The target is a bacterial antibiotic biosynthesis monooxygenase.

Target sequence: MIARTWNGRVPAHHADGFERHLLATGVAEAARLAGYAGAQILRDEANGHVEFRLITYWDDWAAIRRFAGEELTAAVLYPGDEAYELIPGTTVRHHLVSFGHPLTERPDAA

Starting minibinder sequence: QIDLRSVFVQFLSYLKKNGMRVYFNQLIDAASNAGKTEEGEKEYRATLISYLRYFERSNGLKYFPDKFSREDLALFLEELKKSQ

Predicted complex (target, then binder):
Amino acid sequence: MIARTWNGRVPAHHADGFERHLLATGVAEAARLAGYAGAQILRDEANGHVEFRLITYWDDWAAIRRFAGEELTAAVLYPGDEAYELIPGTTVRHHLVSFGHPLTERPDAA
Amino acid sequence: QIDLRSVFVQFLSYLKKNGMRVYFNQLIDAASNAGKTEEGEKEYRATLISYLRYFERSNGLKYFPDKFSREDLALFLEELKKSQ
């Protein structure tokens, strides 16, 4: 399993609208592809902006190529991003997922 | 036959004209690092391709090939330097 991490930031007043847009564009497109395994959206607010991190999870590199094309490190950006005054990360990083624990599970109920 | 220089000039005009100055500035900044390190070169290539595909998606047309030669990338860098 491979994690693909994208970052971008918007003015804080656009944060909720941009998240809905991101779910409707990048996440929705990714979720329709074979080999998609999930996603997380993370936020960090500072200096009147919200910094978004989108992590998508994929079975293999072939799955990622179906989404991102041949230039795997190039970010996939969408029409309408600009309406939210997005300052996008144009590059992404990939990491092999060596271990994971379910996010909603508690490790030990004792 | 695709005239890549002409299409790239249209792309640059699109960024400048449609209030996309942030995207244009990020591309210029990435281009300035292209000759400095291997990492800078990779960052330039990724940034460039990200915005070329954004332009294609925004216009609903495929203007550029799936892969770019070294000559293509040099052509684009030359045009970027002219556009400053």
């Amino acid at each position: 399993m491979i994690a693909r991490t994208w970052n971008g930031r918007v003015p804080a007043h656009h944060a909720d609208g941009f998240e809905r847009h991101l779910l409707a564009t990048g996440v929705a497109e990714a979720a329709r592809l074979a080999g998609y395994a999930g996603a997380q959206i993370l936020r960090d607010e500072a200096n009147g902006h919200v910094e978004f991190r989108l992590i998508t999870y994929w079975d293999d590199w072939a799955a990622i190529r179906r989404f991102a094309g041949e230039e795997l490190t190039a970010a996939v950006l969408y029409p309408g991003d600009e309406a939210y005054e997005l300052i996008p990360g144009t590059t992404v990083r990939h990491h092999l997922v060596s271990f994971g624990h379910p996010l909603t599970e508690r490790p030990d109920a004792a | 036959q695709i005239d890549l220089r002409s299409v790239f000039v249209q792309f640059l005009s699109y960024l400048k004209k449609n209030g996309m100055r942030v995207y244009f500035n990020q591309l210029i900044d990435a281009a300035s690092n292209a000759g400095k390190t291997e990492e800078g070169e990779k960052e330039y290539r990724a940034t460039l391709i990200s915005y070329l595909r954004y332009f294609e998606r925004s216009n609903g047309l495929k203007y550029f090939p799936d892969k770019f030669s070294r000559e293509d990338l040099a052509l684009f860098l030359e045009e970027l330097k002219k556009s400053q």

Every structure and every effect on binding described here is computed, not measured.

Problem: The starting binder is the first parent sequence, and its Glu43 only grazes target Thr91. Is predicted binding enhanced by the E43D variant?

Solution: No, it is essentially unaltered, and the edit is not kept. Asp43 grazes the same threonine, so shortening the acid probably matters little at such a marginal contact.

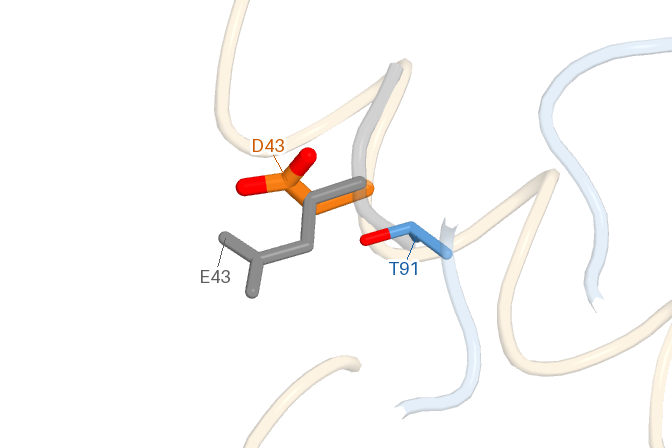
E43D beside target Thr91, with the old side chain gray, the new one orange and the target blue. Dashes in these pictures mark polar contacts in a single prediction; only those that persist from model to model count as bonds in the text.

Problem: Binder Lys67, in a loop, rests against target Glu70. Imagine a version that differs only by K67E. How would its affinity compare?

Solution: Predicted affinity is comparable, and the parent sequence stays. Glu67 finds no lasting partner, and binder Ala46 leaves target Thr73. Neither lost contact appears to contribute much.

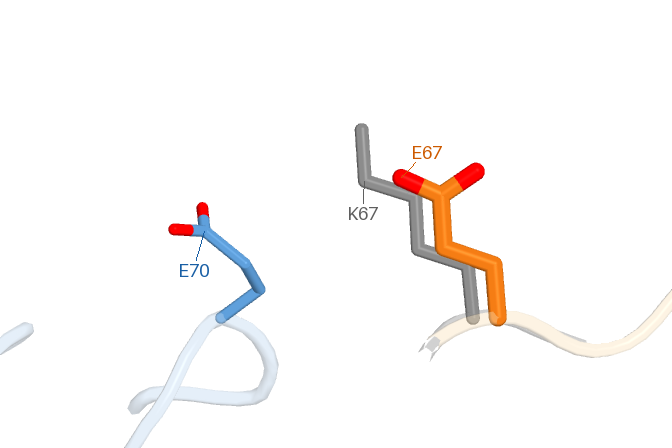
K67E with target Glu70.

Problem: Binder Tyr23, in helix 2, lies against target Pro88, while binder Arg45, in helix 3, forms a salt bridge with target Glu71. What happens to affinity when Y23H+R45E is introduced?

Solution: Computed affinity falls, and both edits are dropped. His23 merely brushes target Glu82, and Glu45 has no stable contact. Losing the ring against proline could hurt, as could placing an acid near another acid, but the pair does not separate these effects.

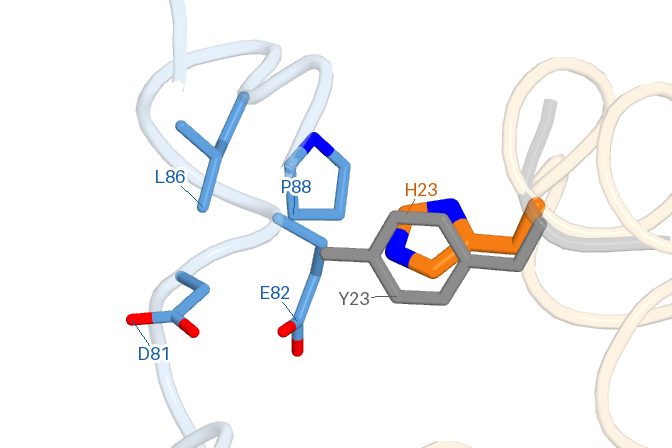
Y23H among target Asp81, Glu82, Leu86 and Pro88.

Problem: Binder Tyr54, in helix 3, nestles against target Leu77 and Tyr78 and hydrogen-bonds to target Glu82. Is the Y54D variant expected to keep, gain or lose binding?

Solution: It is likely to lose a great deal, and it is discarded. The binder can no longer be placed reliably on the target. Aspartate presumably fails to replace the ring's broad surface while bringing negative charge toward the glutamate.

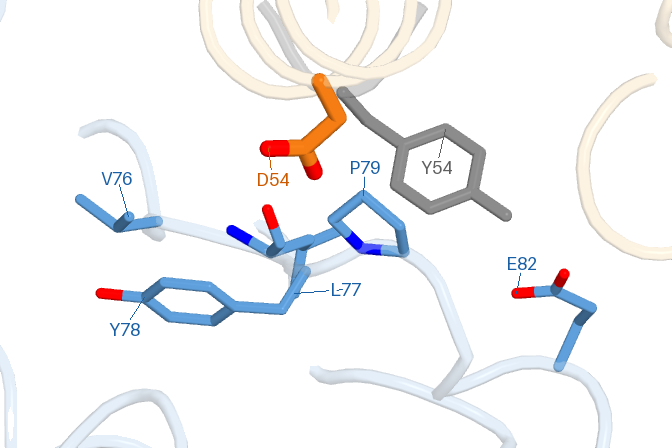
Y54D laid onto the parent sequence's pose, near target Leu77, Tyr78 and Glu82.

Problem: In binder helix 3, Arg45 pairs with target Glu71, and Arg57 pairs with target Glu29 while touching target Pro79. Is binding enhanced by R45M+R57L?

Solution: No, predicted binding is diminished, so the parent sequence stands. Leu57 settles against target Tyr78 and Pro79, but Met45 holds nothing steadily and binder Lys67 leaves target Glu70. The new nonpolar contact apparently cannot repay the lost salt bridges, though either edit could be responsible.

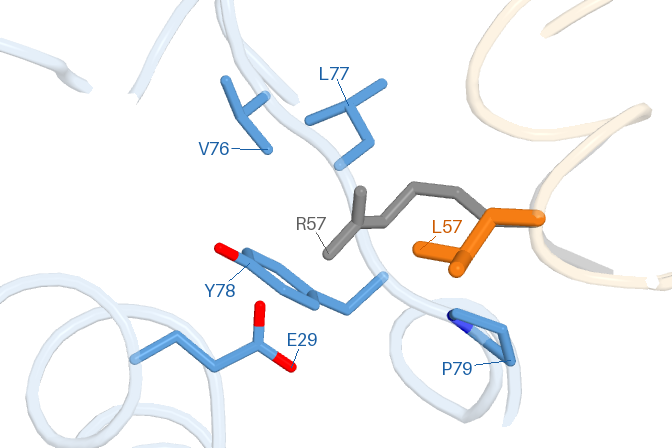
R57L near target Glu29, Tyr78 and Pro79.

Problem: Binder Gln26, in helix 2, hydrogen-bonds to the backbone of target Pro88. How would a version differing only by Q26F compare?

Solution: Its modelled affinity is far lower, and it is set aside. Phe26 leans on target Ile87 and Pro88, while binder Val22 and Ala46 lose target Ile87 and Thr73, respectively. Phenylalanine cannot donate the hydrogen bond, and its bulk may displace nearby residues.

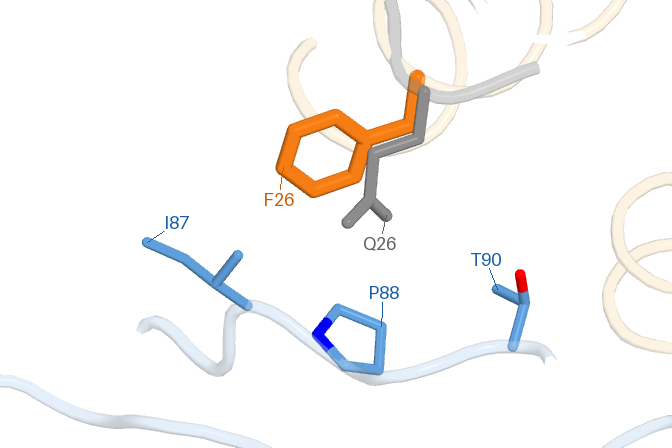
Q26F with target Ile87, Pro88 and Thr90.

Problem: Binder Ile2, in helix 1, has no lasting target contact. Binder Ser50, in helix 3, hydrogen-bonds to the backbone of target Ala75 and touches target Thr90. What happens to affinity with I2K+S50A?

Solution: Predicted affinity rises, and this variant becomes the parent sequence. Lys2 also lacks a partner, while Ala50 lightly touches target Ala74, Ala75, Leu77 and Thr90. A methyl group may suit this tight, partly nonpolar spot better than a hydroxyl, but neither edit can be credited alone.

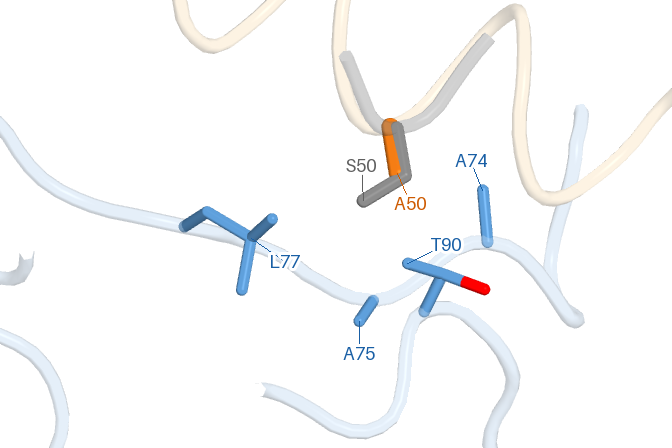
S50A among target Ala74, Ala75, Leu77 and Thr90.

Problem: Binder Lys42, in helix 3, makes no regular target contact, and binder Asp66, in a loop, skims target Glu70. Should K42S+D66K keep, gain or lose binding?

Solution: It is likely to lose binding and is not carried forward. Ser42 stays unengaged, and Lys66 only skims target Glu70 and Glu71. Binder Ala50 gains contact with target Ala75, while binder Lys67 loses target Glu70. These small shifts do not clearly explain the decline.

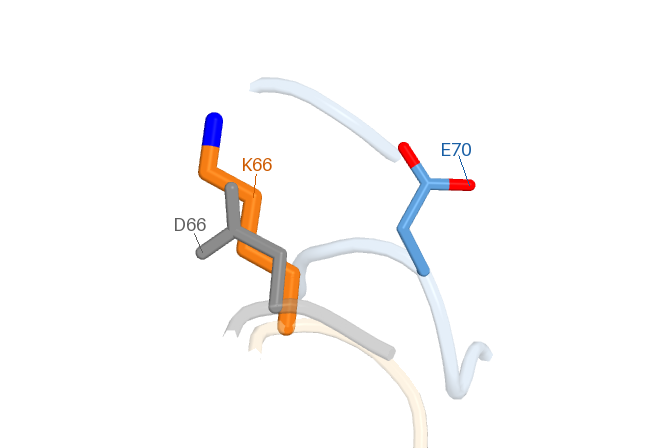
D66K beside target Glu70.

Problem: Binder Pro65 sits in a loop with no persistent target contact. Is binding enhanced by P65L?

Solution: No, computed binding is greatly diminished, and proline stays. Leu65 has no partner either, although binder Arg53 gains a hydrogen bond to the backbone of target Ala68. The contacts do not account for the loss. Because proline restricts the backbone, it may hold this loop in a useful shape.

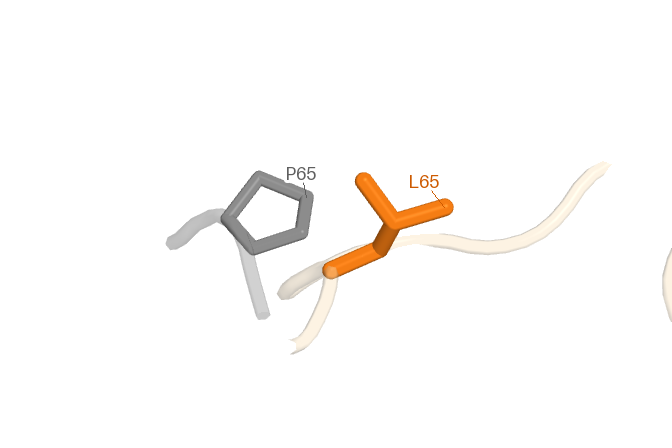
P65L, with no target residue close enough to draw.

Problem: In binder helix 3, Glu43 grazes target Thr91, and Ala50 brushes target Ala74, Ala75, Leu77 and Thr90. Imagine a version carrying E43I+A50I. How would its affinity compare?

Solution: Predicted affinity is far lower, and neither edit is kept. No dependable bound arrangement emerges. Branched isoleucine may be too large for position 50, although the edit at position 43 could also contribute.

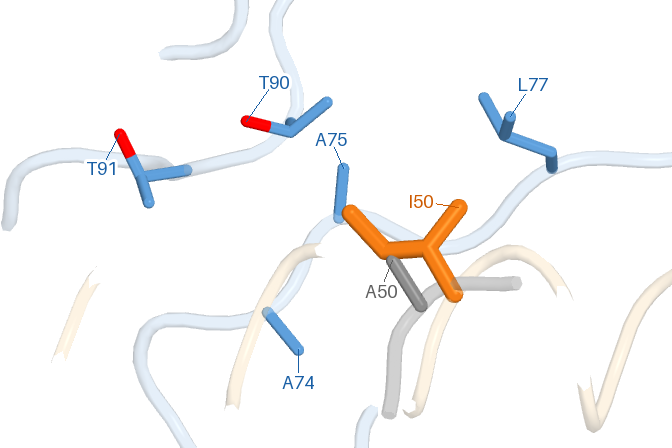
A50I among target Ala74, Ala75, Leu77, Thr90 and Thr91.

Problem: Binder Ala50 still lightly touches those same target residues. What happens to affinity when A50E is introduced alone?

Solution: Modelled affinity falls sharply, and alanine is retained. The binder's placement again becomes uncertain, this time through position 50 alone. Glutamate probably crowds the site and buries a charge, which fits a preference for a small side chain.

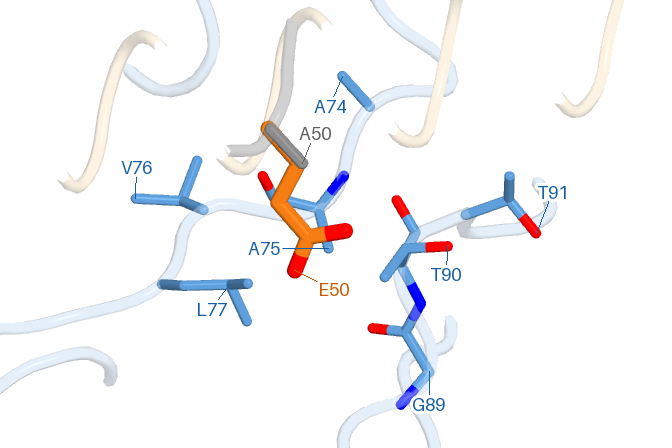
A50E laid onto the parent sequence's pose, near target Ala74, Ala75, Leu77 and Thr90.

Problem: Binder Met20, in a loop, lies against target Glu82. Would you expect M20I to keep, gain or lose binding?

Solution: It is likely to gain binding, and the edit joins the parent sequence. Ile20 touches the same glutamate, so no new partner explains the gain. Isoleucine is less flexible than methionine and may give up less freedom on binding.

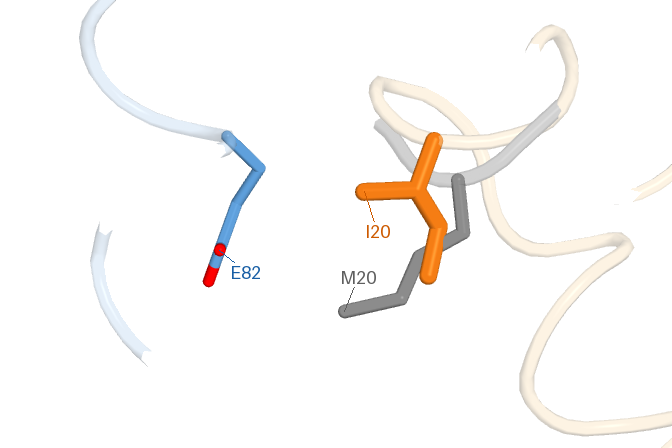
M20I beside target Glu82.

Problem: Neither binder Val9, in helix 1, nor binder Pro65, in its loop, steadily touches the target. Is binding enhanced by V9I+P65L?

Solution: No, predicted binding is greatly diminished, and the pair is dropped. Both new residues remain unengaged, while binder Val22 regains target Ile87 and binder Arg53 bonds to the backbone of target Ala68. Given its earlier effect, P65L is the likelier cause.

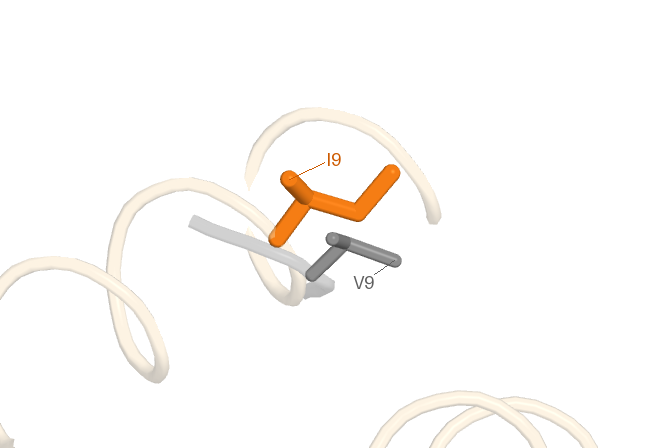
V9I, with no target residue near enough to show.

Problem: Now imagine the parent sequence, which carries Ile20, with only P65L at that noncontacting loop position. How would its affinity compare?

Solution: Computed affinity is again far lower, and the edit is rejected. Leu65 has no steady partner, and binder Val22 and Arg53 gain the same contacts as in the previous variant. P65L thus produces a large loss without V9I, plausibly by altering the loop.

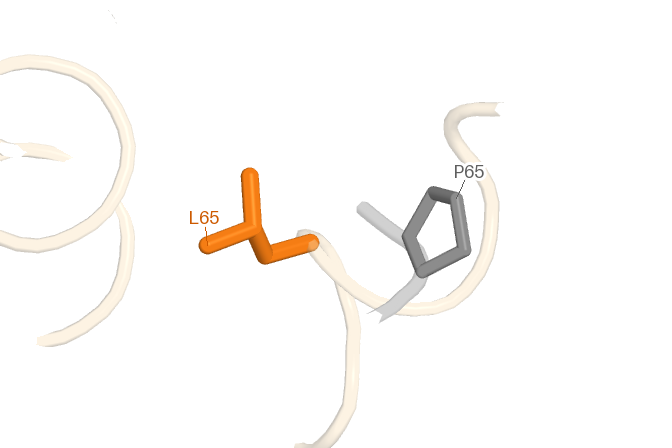
P65L, with no target residue within drawing range.

Problem: Binder Ile49, in helix 3, presses against target Glu71 and Ala74. What happens to affinity with I49H?

Solution: Predicted affinity falls, and isoleucine stays. His49 keeps both partners, and binder Val22, Ala50 and Tyr51 gain contacts with target Ile87, Ala75 and Pro88, respectively. However, binder Ile20 leaves target Glu82, and binder Arg45 loses its salt bridge to target Glu71. The polar ring may shift the binder into a less favorable fit.

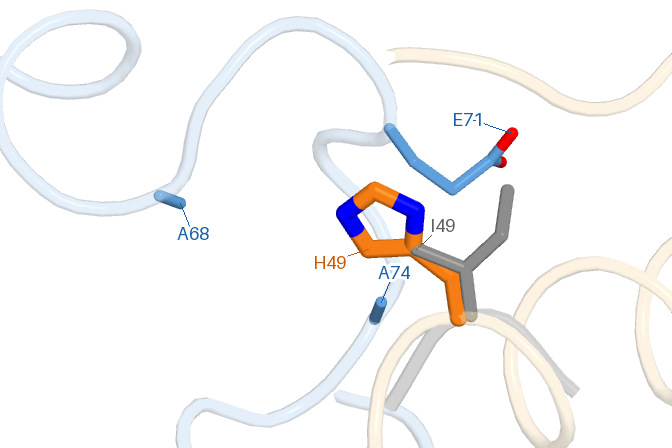
I49H with target Ala68, Glu71 and Ala74.

Problem: Binder Arg57 now hydrogen-bonds to the backbone of target Leu77 and rests on target Pro79. Is R57K expected to keep, gain or lose binding?

Solution: It is likely to keep it, and the parent sequence is unchanged. Lys57 still touches the proline and forms a salt bridge with target Glu29, which may offset the lost hydrogen bond.

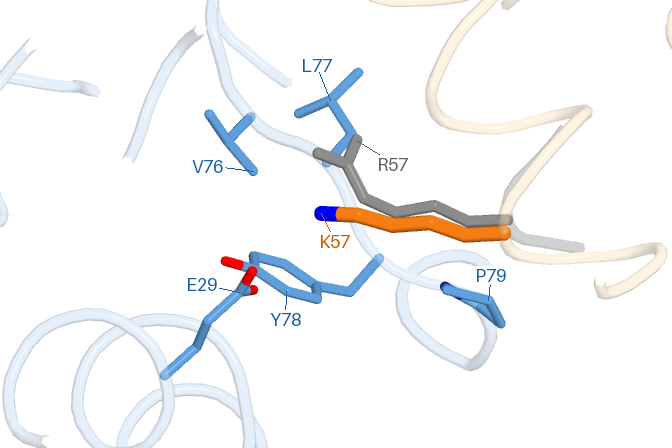
R57K near target Glu29, Leu77 and Pro79.

The best design overall carries I2K+M20I+S50A and is predicted to bind far better than the starting binder, with a confidently modelled interface.

Final sequence: QKDLRSVFVQFLSYLKKNGIRVYFNQLIDAASNAGKTEEGEKEYRATLIAYLRYFERSNGLKYFPDKFSREDLALFLEELKKSQ

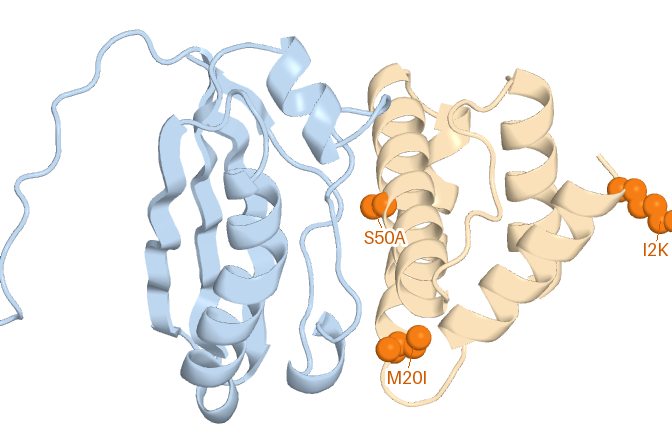
The whole final complex, with the target pale blue, the binder pale orange and the side chains that differ from the start as orange spheres.

The predictions favor a binder whose helix 3 carries most of the interface. They favor tyrosine at position 54 against target Leu77, Tyr78 and Glu82, nonpolar isoleucine at 49, and a small residue such as alanine at 50. Positive side chains appear useful at 45, facing target Glu71, and at 57, where arginine and lysine serve about equally, though those charges are removed only in paired edits. Binder Thr47 and Tyr51 both contact target Thr90 but remain untested.

Outside that helix, the predictions favor glutamine at binder position 26 for its hydrogen bond to the backbone of target Pro88, isoleucine at 20, and probably tyrosine at 23. They argue against bulk or negative charge at 50, aspartate at 54, phenylalanine at 26, histidine at 49, and leucine in place of binder Pro65, even though that proline makes no lasting contact with the target.